Target, a phosphopantetheine-binding protein from Actinomycetes: MWDDRFEQILRPFLPFLPPQEELTPESDLKDLGLDSLGTVQLLGTLEEDYQVRFRDSALTMDTFRTAGVLWDTVRGMLQSTAS

Starting binder, a nanobody: QVQLVETGGGLVQPGGSLRLSCTASGFTSGDVYERWVRQAPGKGLEWLSGIIIYNGRRTYADSVKGRFTISRDNAKNTLYLQMNSLQPDDTAVYFCAAVELVEDPYTGPEDLKEYWGQGTQVTVSS

Predicted complex (target, then binder):
């Protein structure tokens, strides 16, 4: 499960997610309002905040399908960020 | 289709400065995130900085923040990296790269496309 940092980064890109509603790993990001520009902006925000780079296999729309898939992708990059 | 062409690399002494340019063509949308990435000899790729074309938002790796500045001239579709206070550890091939979110006008599905320039060599040596 992700920490508050990931959720704070992600929620502003999901205008259809009510503030009181829980974000779950199964939450569909497009259904919650993530659009094309938002996807690109979210990618850049995650690269800066986590100091990672989305590369080949992570650069697919499946990565941004749900909050769980996106977090697993970011976490995997952090664990393999051997410089 | 999409092409990215880097220029501005070269030999510089420690403490020096260089400005890299990357001229882009062929993007089909405005949903583009451009980046500078480098690869030192025998090392992996290191992300340095990014910029979003639409709103000009800039991001930096902690290792270069304060020394490197990304900018863009949208009228010329040219991305810049101003590099100051260069040290030998900055020696690398520098690439511009972009991620574009594209919708296929026939099928409709969104897709993320990554494009790379050819790279330009920067050498920092006494």

The target site runs from Ser36 to Phe64, mixing hydrophobic residues such as Leu43, Leu59 and Met61 with charged Glu47, Glu48, Arg53 and Asp56. The binder meets it with all three CDR loops and part of its framework. Numbering is sequential along each chain, not by an antibody scheme. All structures and outcomes here are computed, not measured. Each variant is compared with the baseline, the best design so far.

## Variant 1

Does the E114Y variant lose predicted affinity for the target?

Prediction: Yes, affinity is lost. In CDR3, binder Glu114 forms a salt bridge with target Arg53 and rests against Leu59, though it lies near the like-charged Asp56. The tyrosine variant has no reliable modelled pose, so a poor fit of the bulky ring is only an inference.

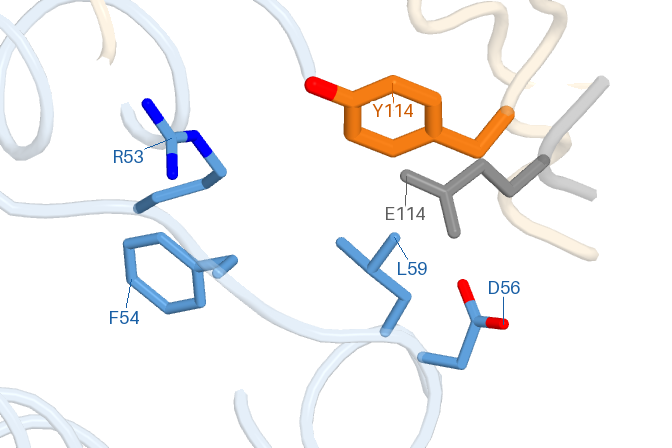
E114Y beside target Arg53, Asp56 and Leu59, with the old side chain gray, the new one orange and target residues blue. In every panel, a dashed line is a polar contact in that particular model; the text counts only contacts that most of the models share.

## Variant 2

Do D111E and S114 replacing Glu114 (E114S) together impair modelled binding?

Prediction: No, they improve it greatly, and both enter the baseline. Binder Ser114 gives up the salt bridge but hydrogen-bonds to target Asp56, as does binder Trp116, which leaves target Arg53. Binder Val99 gains contact with target Leu43, while binder residue 111 only grazes Met61 either way. Relief of repulsion near Asp56 is a plausible reason, though neither mutation is tested alone.

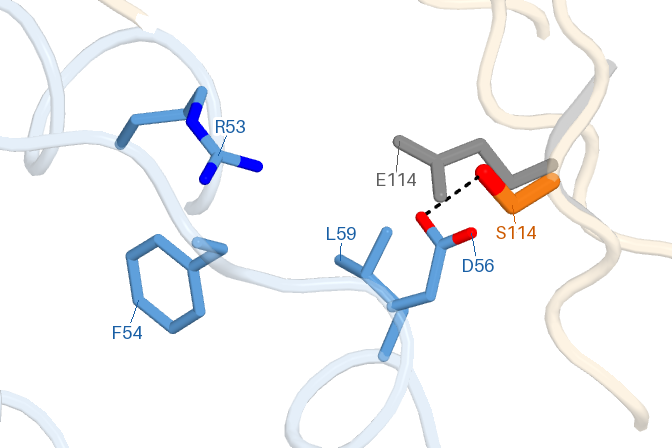
E114S beside target Arg53, Asp56 and Leu59.

## Variant 3

A colleague expects I52Q to bind more poorly than the baseline. Is that so?

Prediction: Yes, it binds more poorly. In CDR2, Ile52 packs against target Gln41. Glutamine keeps that contact and adds a hydrogen bond to the Gln41 backbone, but binder Tyr60 loses its backbone bond to target Glu48. An added hydrogen bond need not be a net gain.

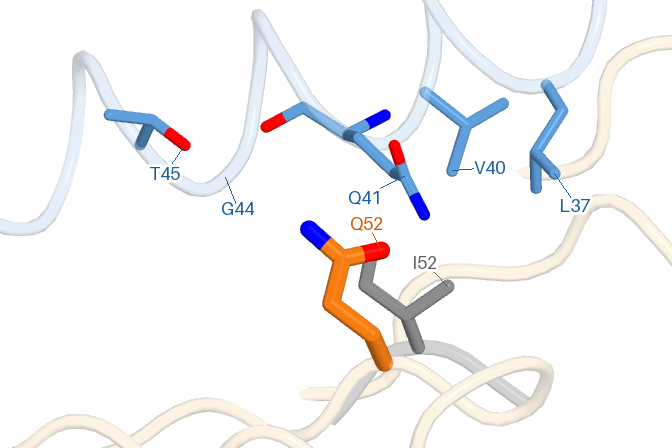
I52Q beside target Val40, Gln41 and Gly44.

## Variant 4

Is Y33Q with S114K predicted to outperform the baseline?

Prediction: No, it underperforms by a wide margin. In CDR1, Tyr33 lies against target Leu43, Gly44 and Glu47 and hydrogen-bonds to Glu47, while binder Ser114 bonds to target Asp56. The variant cannot be placed with confidence, so the missing ring, the long lysine or both could be responsible.

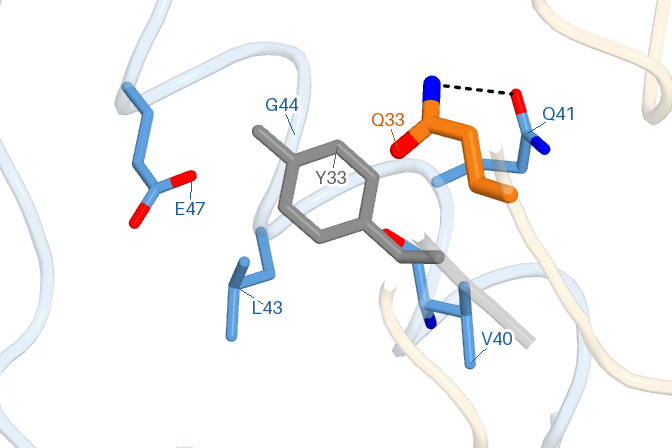
Y33Q beside target Leu43, Gly44 and Glu47.

## Variant 5

Assume D31I is introduced. Is binding predicted to drop?

Prediction: No, it rises, and D31I is carried forward. In CDR1, Asp31 touches target Ser36 and Leu37, whereas isoleucine makes no lasting contact. Neighbouring binder Val32 now reaches target Val40, although binder Val99 loses its packing against Leu43 and Leu59. The benefit may be indirect, through a resettling of the loop.

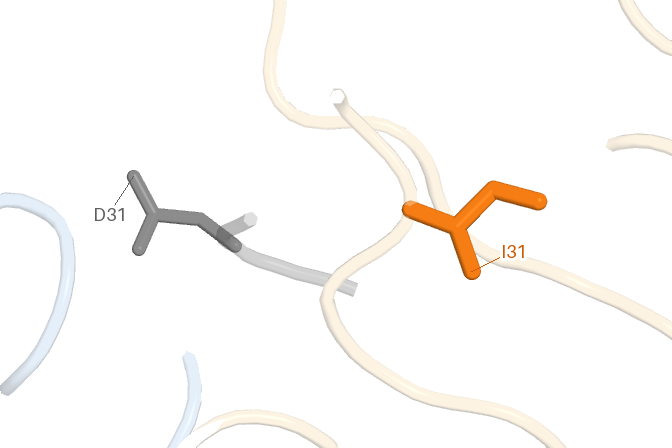
D31I, with the old binder laid onto the new pose and no target residue close enough to draw.

## Variant 6

Is R57H with E111D a stronger or weaker predicted binder than the baseline?

Prediction: Weaker. In CDR2, Arg57 hydrogen-bonds to target Thr45 and forms a salt bridge with Glu48, while the shorter histidine only brushes Gln41. Binder Asp111 makes only glancing contact with target Thr60 and Met61. The lost arginine contacts are the most visible change, but that does not establish them as the cause.

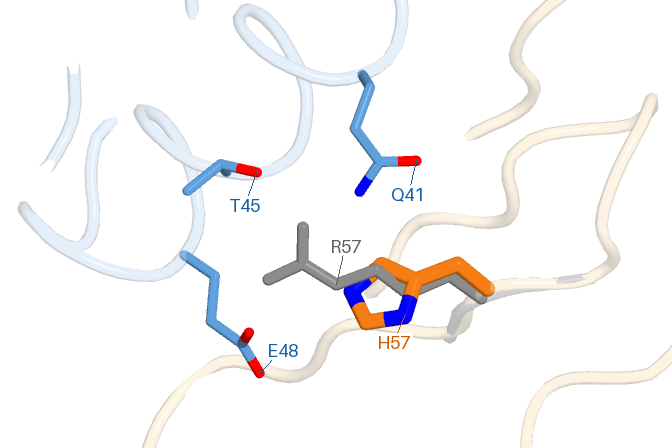
R57H beside target Gln41, Thr45 and Glu48.

## Variant 7

Does the variant with P109E and E111D lose predicted affinity?

Prediction: No, it gains affinity and becomes the baseline. In CDR3, residue 109 has no stable target contact before or after. Binder Asp111, however, now packs against target Thr60 and hydrogen-bonds to the backbone of Met61, which Glu111 only grazes. Aspartate lacks this grip in variant 6, so removing the rigid proline may let the loop position it.

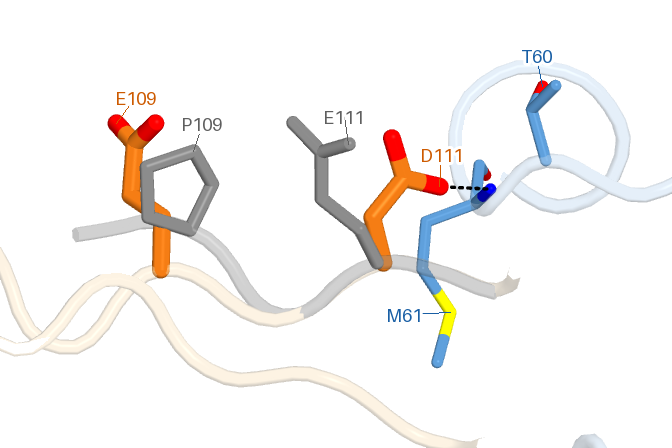
E111D and P109E with target Thr60 and Met61.

## Variant 8

Do Y33V and I52Y together impair modelled binding?

Prediction: Yes, severely. Binder Val33 scarcely reaches target Leu43 and has no hydroxyl to offer Glu47. Binder Tyr52 takes over contact with target Gly44 and a bond to Glu47, but abandons Gln41. In the framework, Trp47 loses its bond to target Glu47, and Val37 and Leu45 leave target Arg53. A tyrosine at 52 apparently cannot stand in for one at 33.

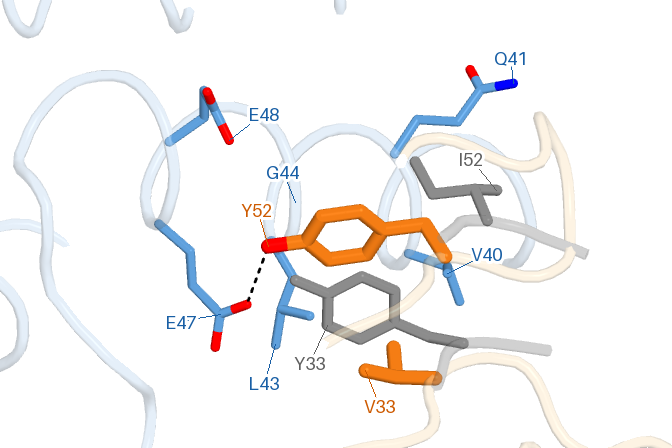
Y33V and I52Y beside target Gln41, Leu43, Gly44 and Glu47.

## Variant 9

A colleague expects R35H to weaken binding. Does the prediction agree?

Prediction: Yes, binding weakens. In CDR1, Arg35 forms a salt bridge with target Glu47 and hydrogen-bonds to the Phe54 backbone. Histidine keeps neither, probably because it is shorter and mostly uncharged. Binder Tyr33 also slips off target Gly44.

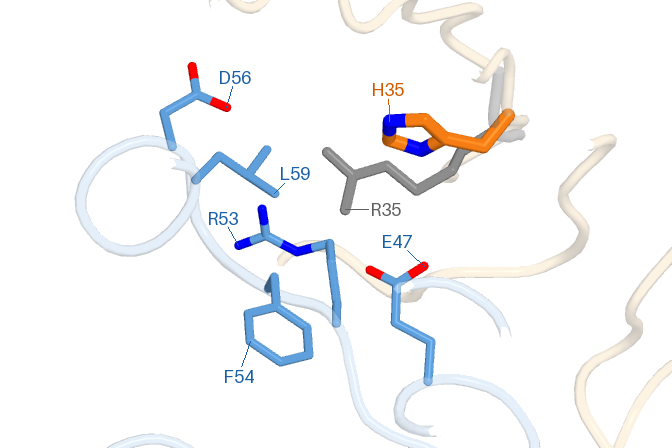
R35H beside target Glu47, Arg53 and Phe54.

## Variant 10

Is Y54A with R57H predicted to outperform the baseline?

Prediction: No, performance is on par, and the baseline stays. Binder Ala54 loses the ring's contact with target Leu37, and binder His57 gives up the bonds to Thr45 and Glu48. These CDR2 contacts appear dispensable here, which cautions against blaming R57H alone in variant 6.

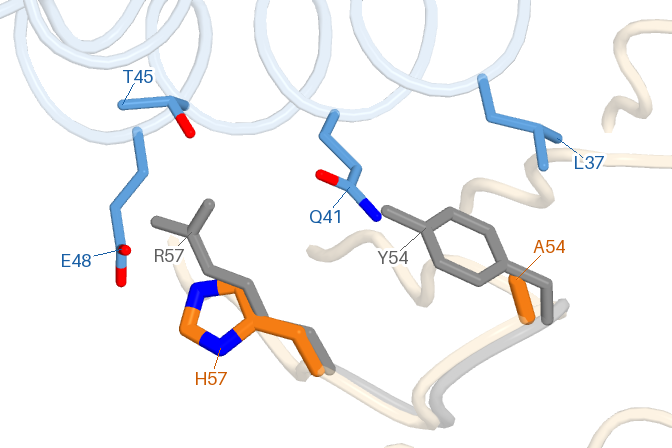
R57H and Y54A beside target Leu37, Thr45 and Glu48.

## Variant 11

Assume V32F and Y54H are introduced. Is binding predicted to drop?

Prediction: Yes, it drops. Binder Phe32, though larger than valine, hardly meets target Val40, while binder His54 stays against Leu37. Binder Ile31 gains contacts with target Ser36, Leu37 and Val40, but binder Asp111 loses its hold on Thr60 and Met61. The pair may tilt the binder at the expense of CDR3.

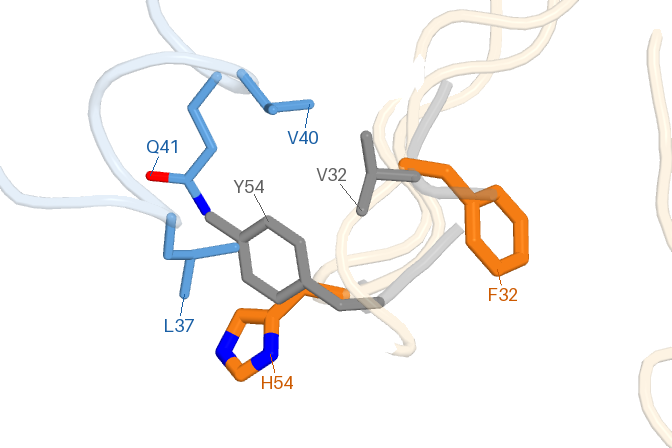
Y54H and V32F beside target Leu37, Val40 and Gln41.

## Variant 12

Is S114D a stronger or weaker predicted binder than the baseline?

Prediction: Weaker. Binder Asp114 touches target Leu59 but replaces serine's hydrogen bond to Asp56 with a nearby like charge. Binder Trp116 shifts its packing from target Asp56 to Arg53. Repulsion probably outweighs the hydrogen bonds gained elsewhere, consistent with variant 2.

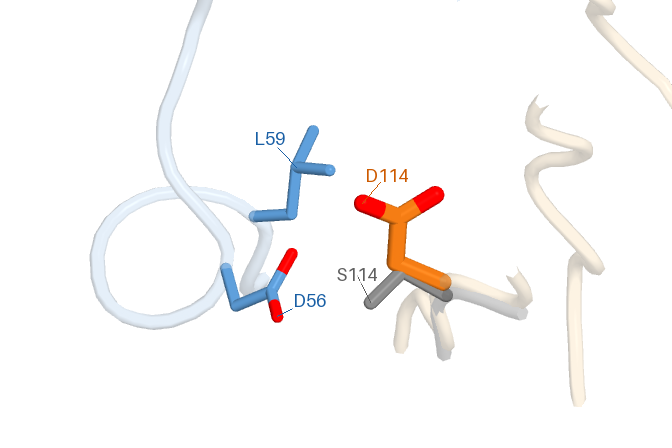
S114D beside target Asp56 and Leu59.

## Variant 13

Does the variant with E110S and S114D lose predicted affinity?

Prediction: Yes, a great deal. Binder Asp114 again faces target Asp56, and the larger loss than with S114D alone suggests that E110S adds a cost. CDR3 residue 110 still hydrogen-bonds to target Ser36, so its own contacts do not explain this. Elsewhere, binder Tyr60 loses its bond to target Glu48, and binder Asp111 its packing against Thr60.

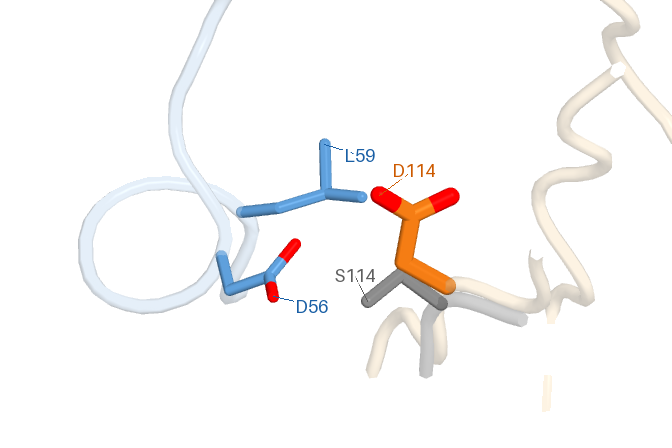
S114D with target Asp56 and Leu59.

## Variant 14

Do R58T and L112K together impair modelled binding?

Prediction: Yes, severely, and no dependable pose emerges. In CDR2, Arg58 only skims target Glu48, whereas Leu112 in CDR3 nestles against target Leu59, Thr60 and Met61. Placing a charge in that largely hydrophobic patch is the likelier problem, although the pair does not isolate it.

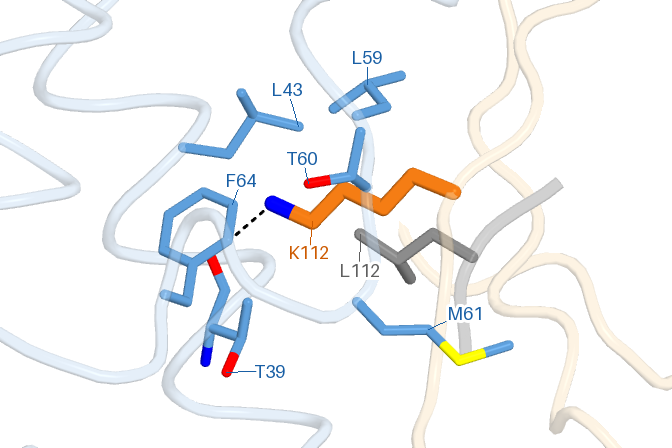
L112K beside target Leu59, Thr60, Met61 and Phe64.

## Variant 15

A colleague expects T59R to bind more poorly than the baseline. Is that so?

Prediction: No, binding is comparable, and the mutation is not kept. In CDR2, Thr59 touches target Glu48. Arginine adds a salt bridge there, reaches Gly44 and hydrogen-bonds to Thr45, but binder Arg57 loses its own bonds to Thr45 and Glu48. One arginine seems simply to replace the other.

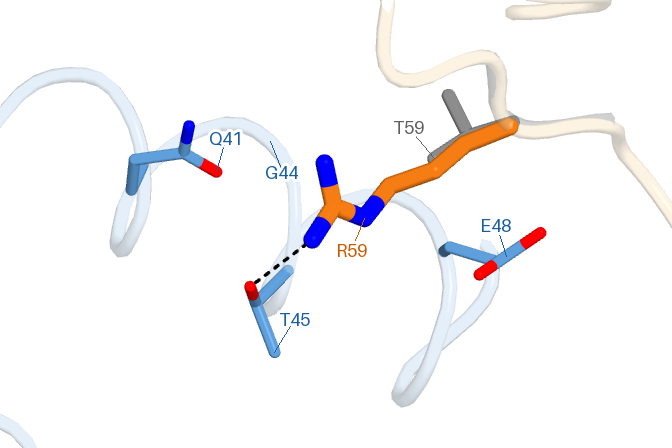
T59R beside target Gly44, Thr45 and Glu48.

## Variant 16

Is R58K predicted to outperform the baseline?

Prediction: No, it is on par, and the baseline stands. Binder residue 58 keeps its positive charge and its marginal contact with target Glu48, so little changes at the interface.

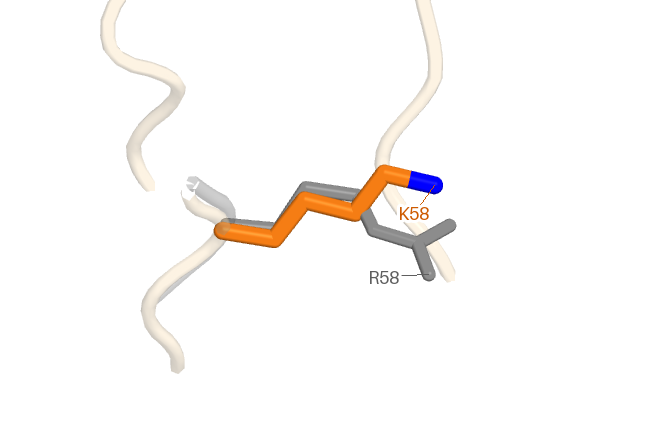
R58K, with no target residue close enough to draw.

## Variant 17

Assume V32L and V99M are introduced. Is binding predicted to drop?

Prediction: Yes, it drops sharply. Binder Val32 rests on target Val40, and Val99 in CDR3 lightly touches target Leu59. The longer side chains may crowd the interface, but without a trustworthy pose the contacts cannot settle the cause.

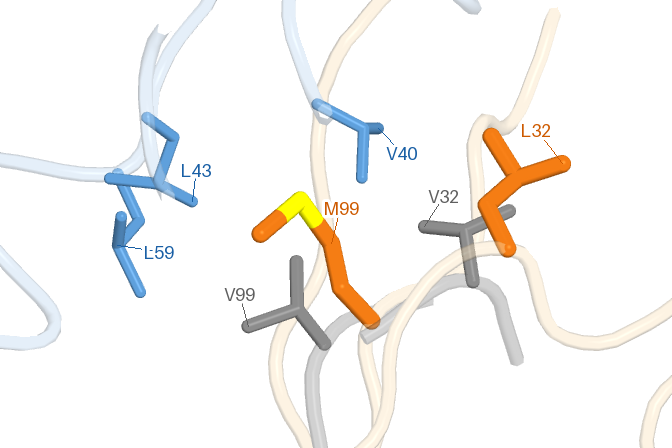
V99M and V32L beside target Val40, Leu43 and Leu59.

## Variant 18

Is R57F a stronger or weaker predicted binder than the baseline?

Prediction: Neither; it is about level and is not kept. Binder Phe57 loses arginine's bonds to target Thr45 and Glu48 and only brushes Gln41, while binder Ile52 gains contact with Val40. As in variant 10, this salt bridge seems to contribute little overall.

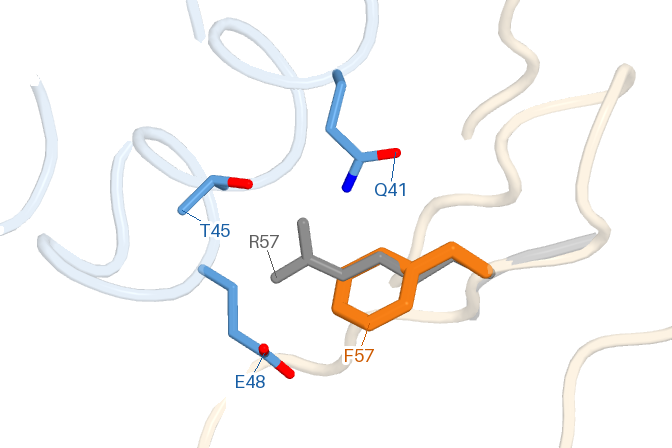
R57F beside target Gln41, Thr45 and Glu48.

## What the target wants

The best design is variant 7, predicted to bind far better than the start. It carries D31I, P109E and E114S, with residue 111 back at aspartate.

Final sequence: QVQLVETGGGLVQPGGSLRLSCTASGFTSGIVYERWVRQAPGKGLEWLSGIIIYNGRRTYADSVKGRFTISRDNAKNTLYLQMNSLQPDDTAVYFCAAVELVEDPYTGEEDLKSYWGQGTQVTVSS

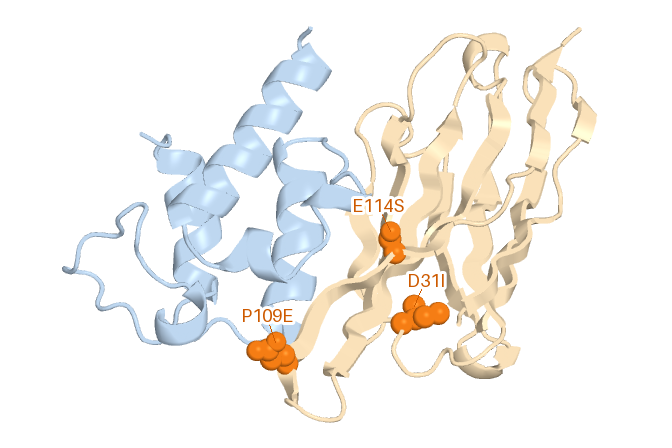
The final complex, with the target pale blue, the binder pale orange and side chains that differ from the start as orange spheres.

The predictions favor a binder that meets target Glu47 with aromatic hydrogen-bond donors, Tyr33 and Trp47, and a long positive side chain, Arg35. They favor hydrophobic Ile52 against target Gln41, and Leu112 against target Leu59 and Met61. Binder position 114 does best with small, neutral serine bonding to target Asp56, and Asp111 grips target Thr60 and Met61 when paired with Glu109. Isoleucine is preferred to aspartate at binder position 31, while 57 to 59 tolerate some substitution.

The predictions disfavor an acid or a bulky ring at binder position 114, histidine at 35 and glutamine at 52. Less certainly, since these come from paired mutations, they also disfavor removing the ring at 33, a charge at 112, serine at 110 and larger side chains at 32 and 99.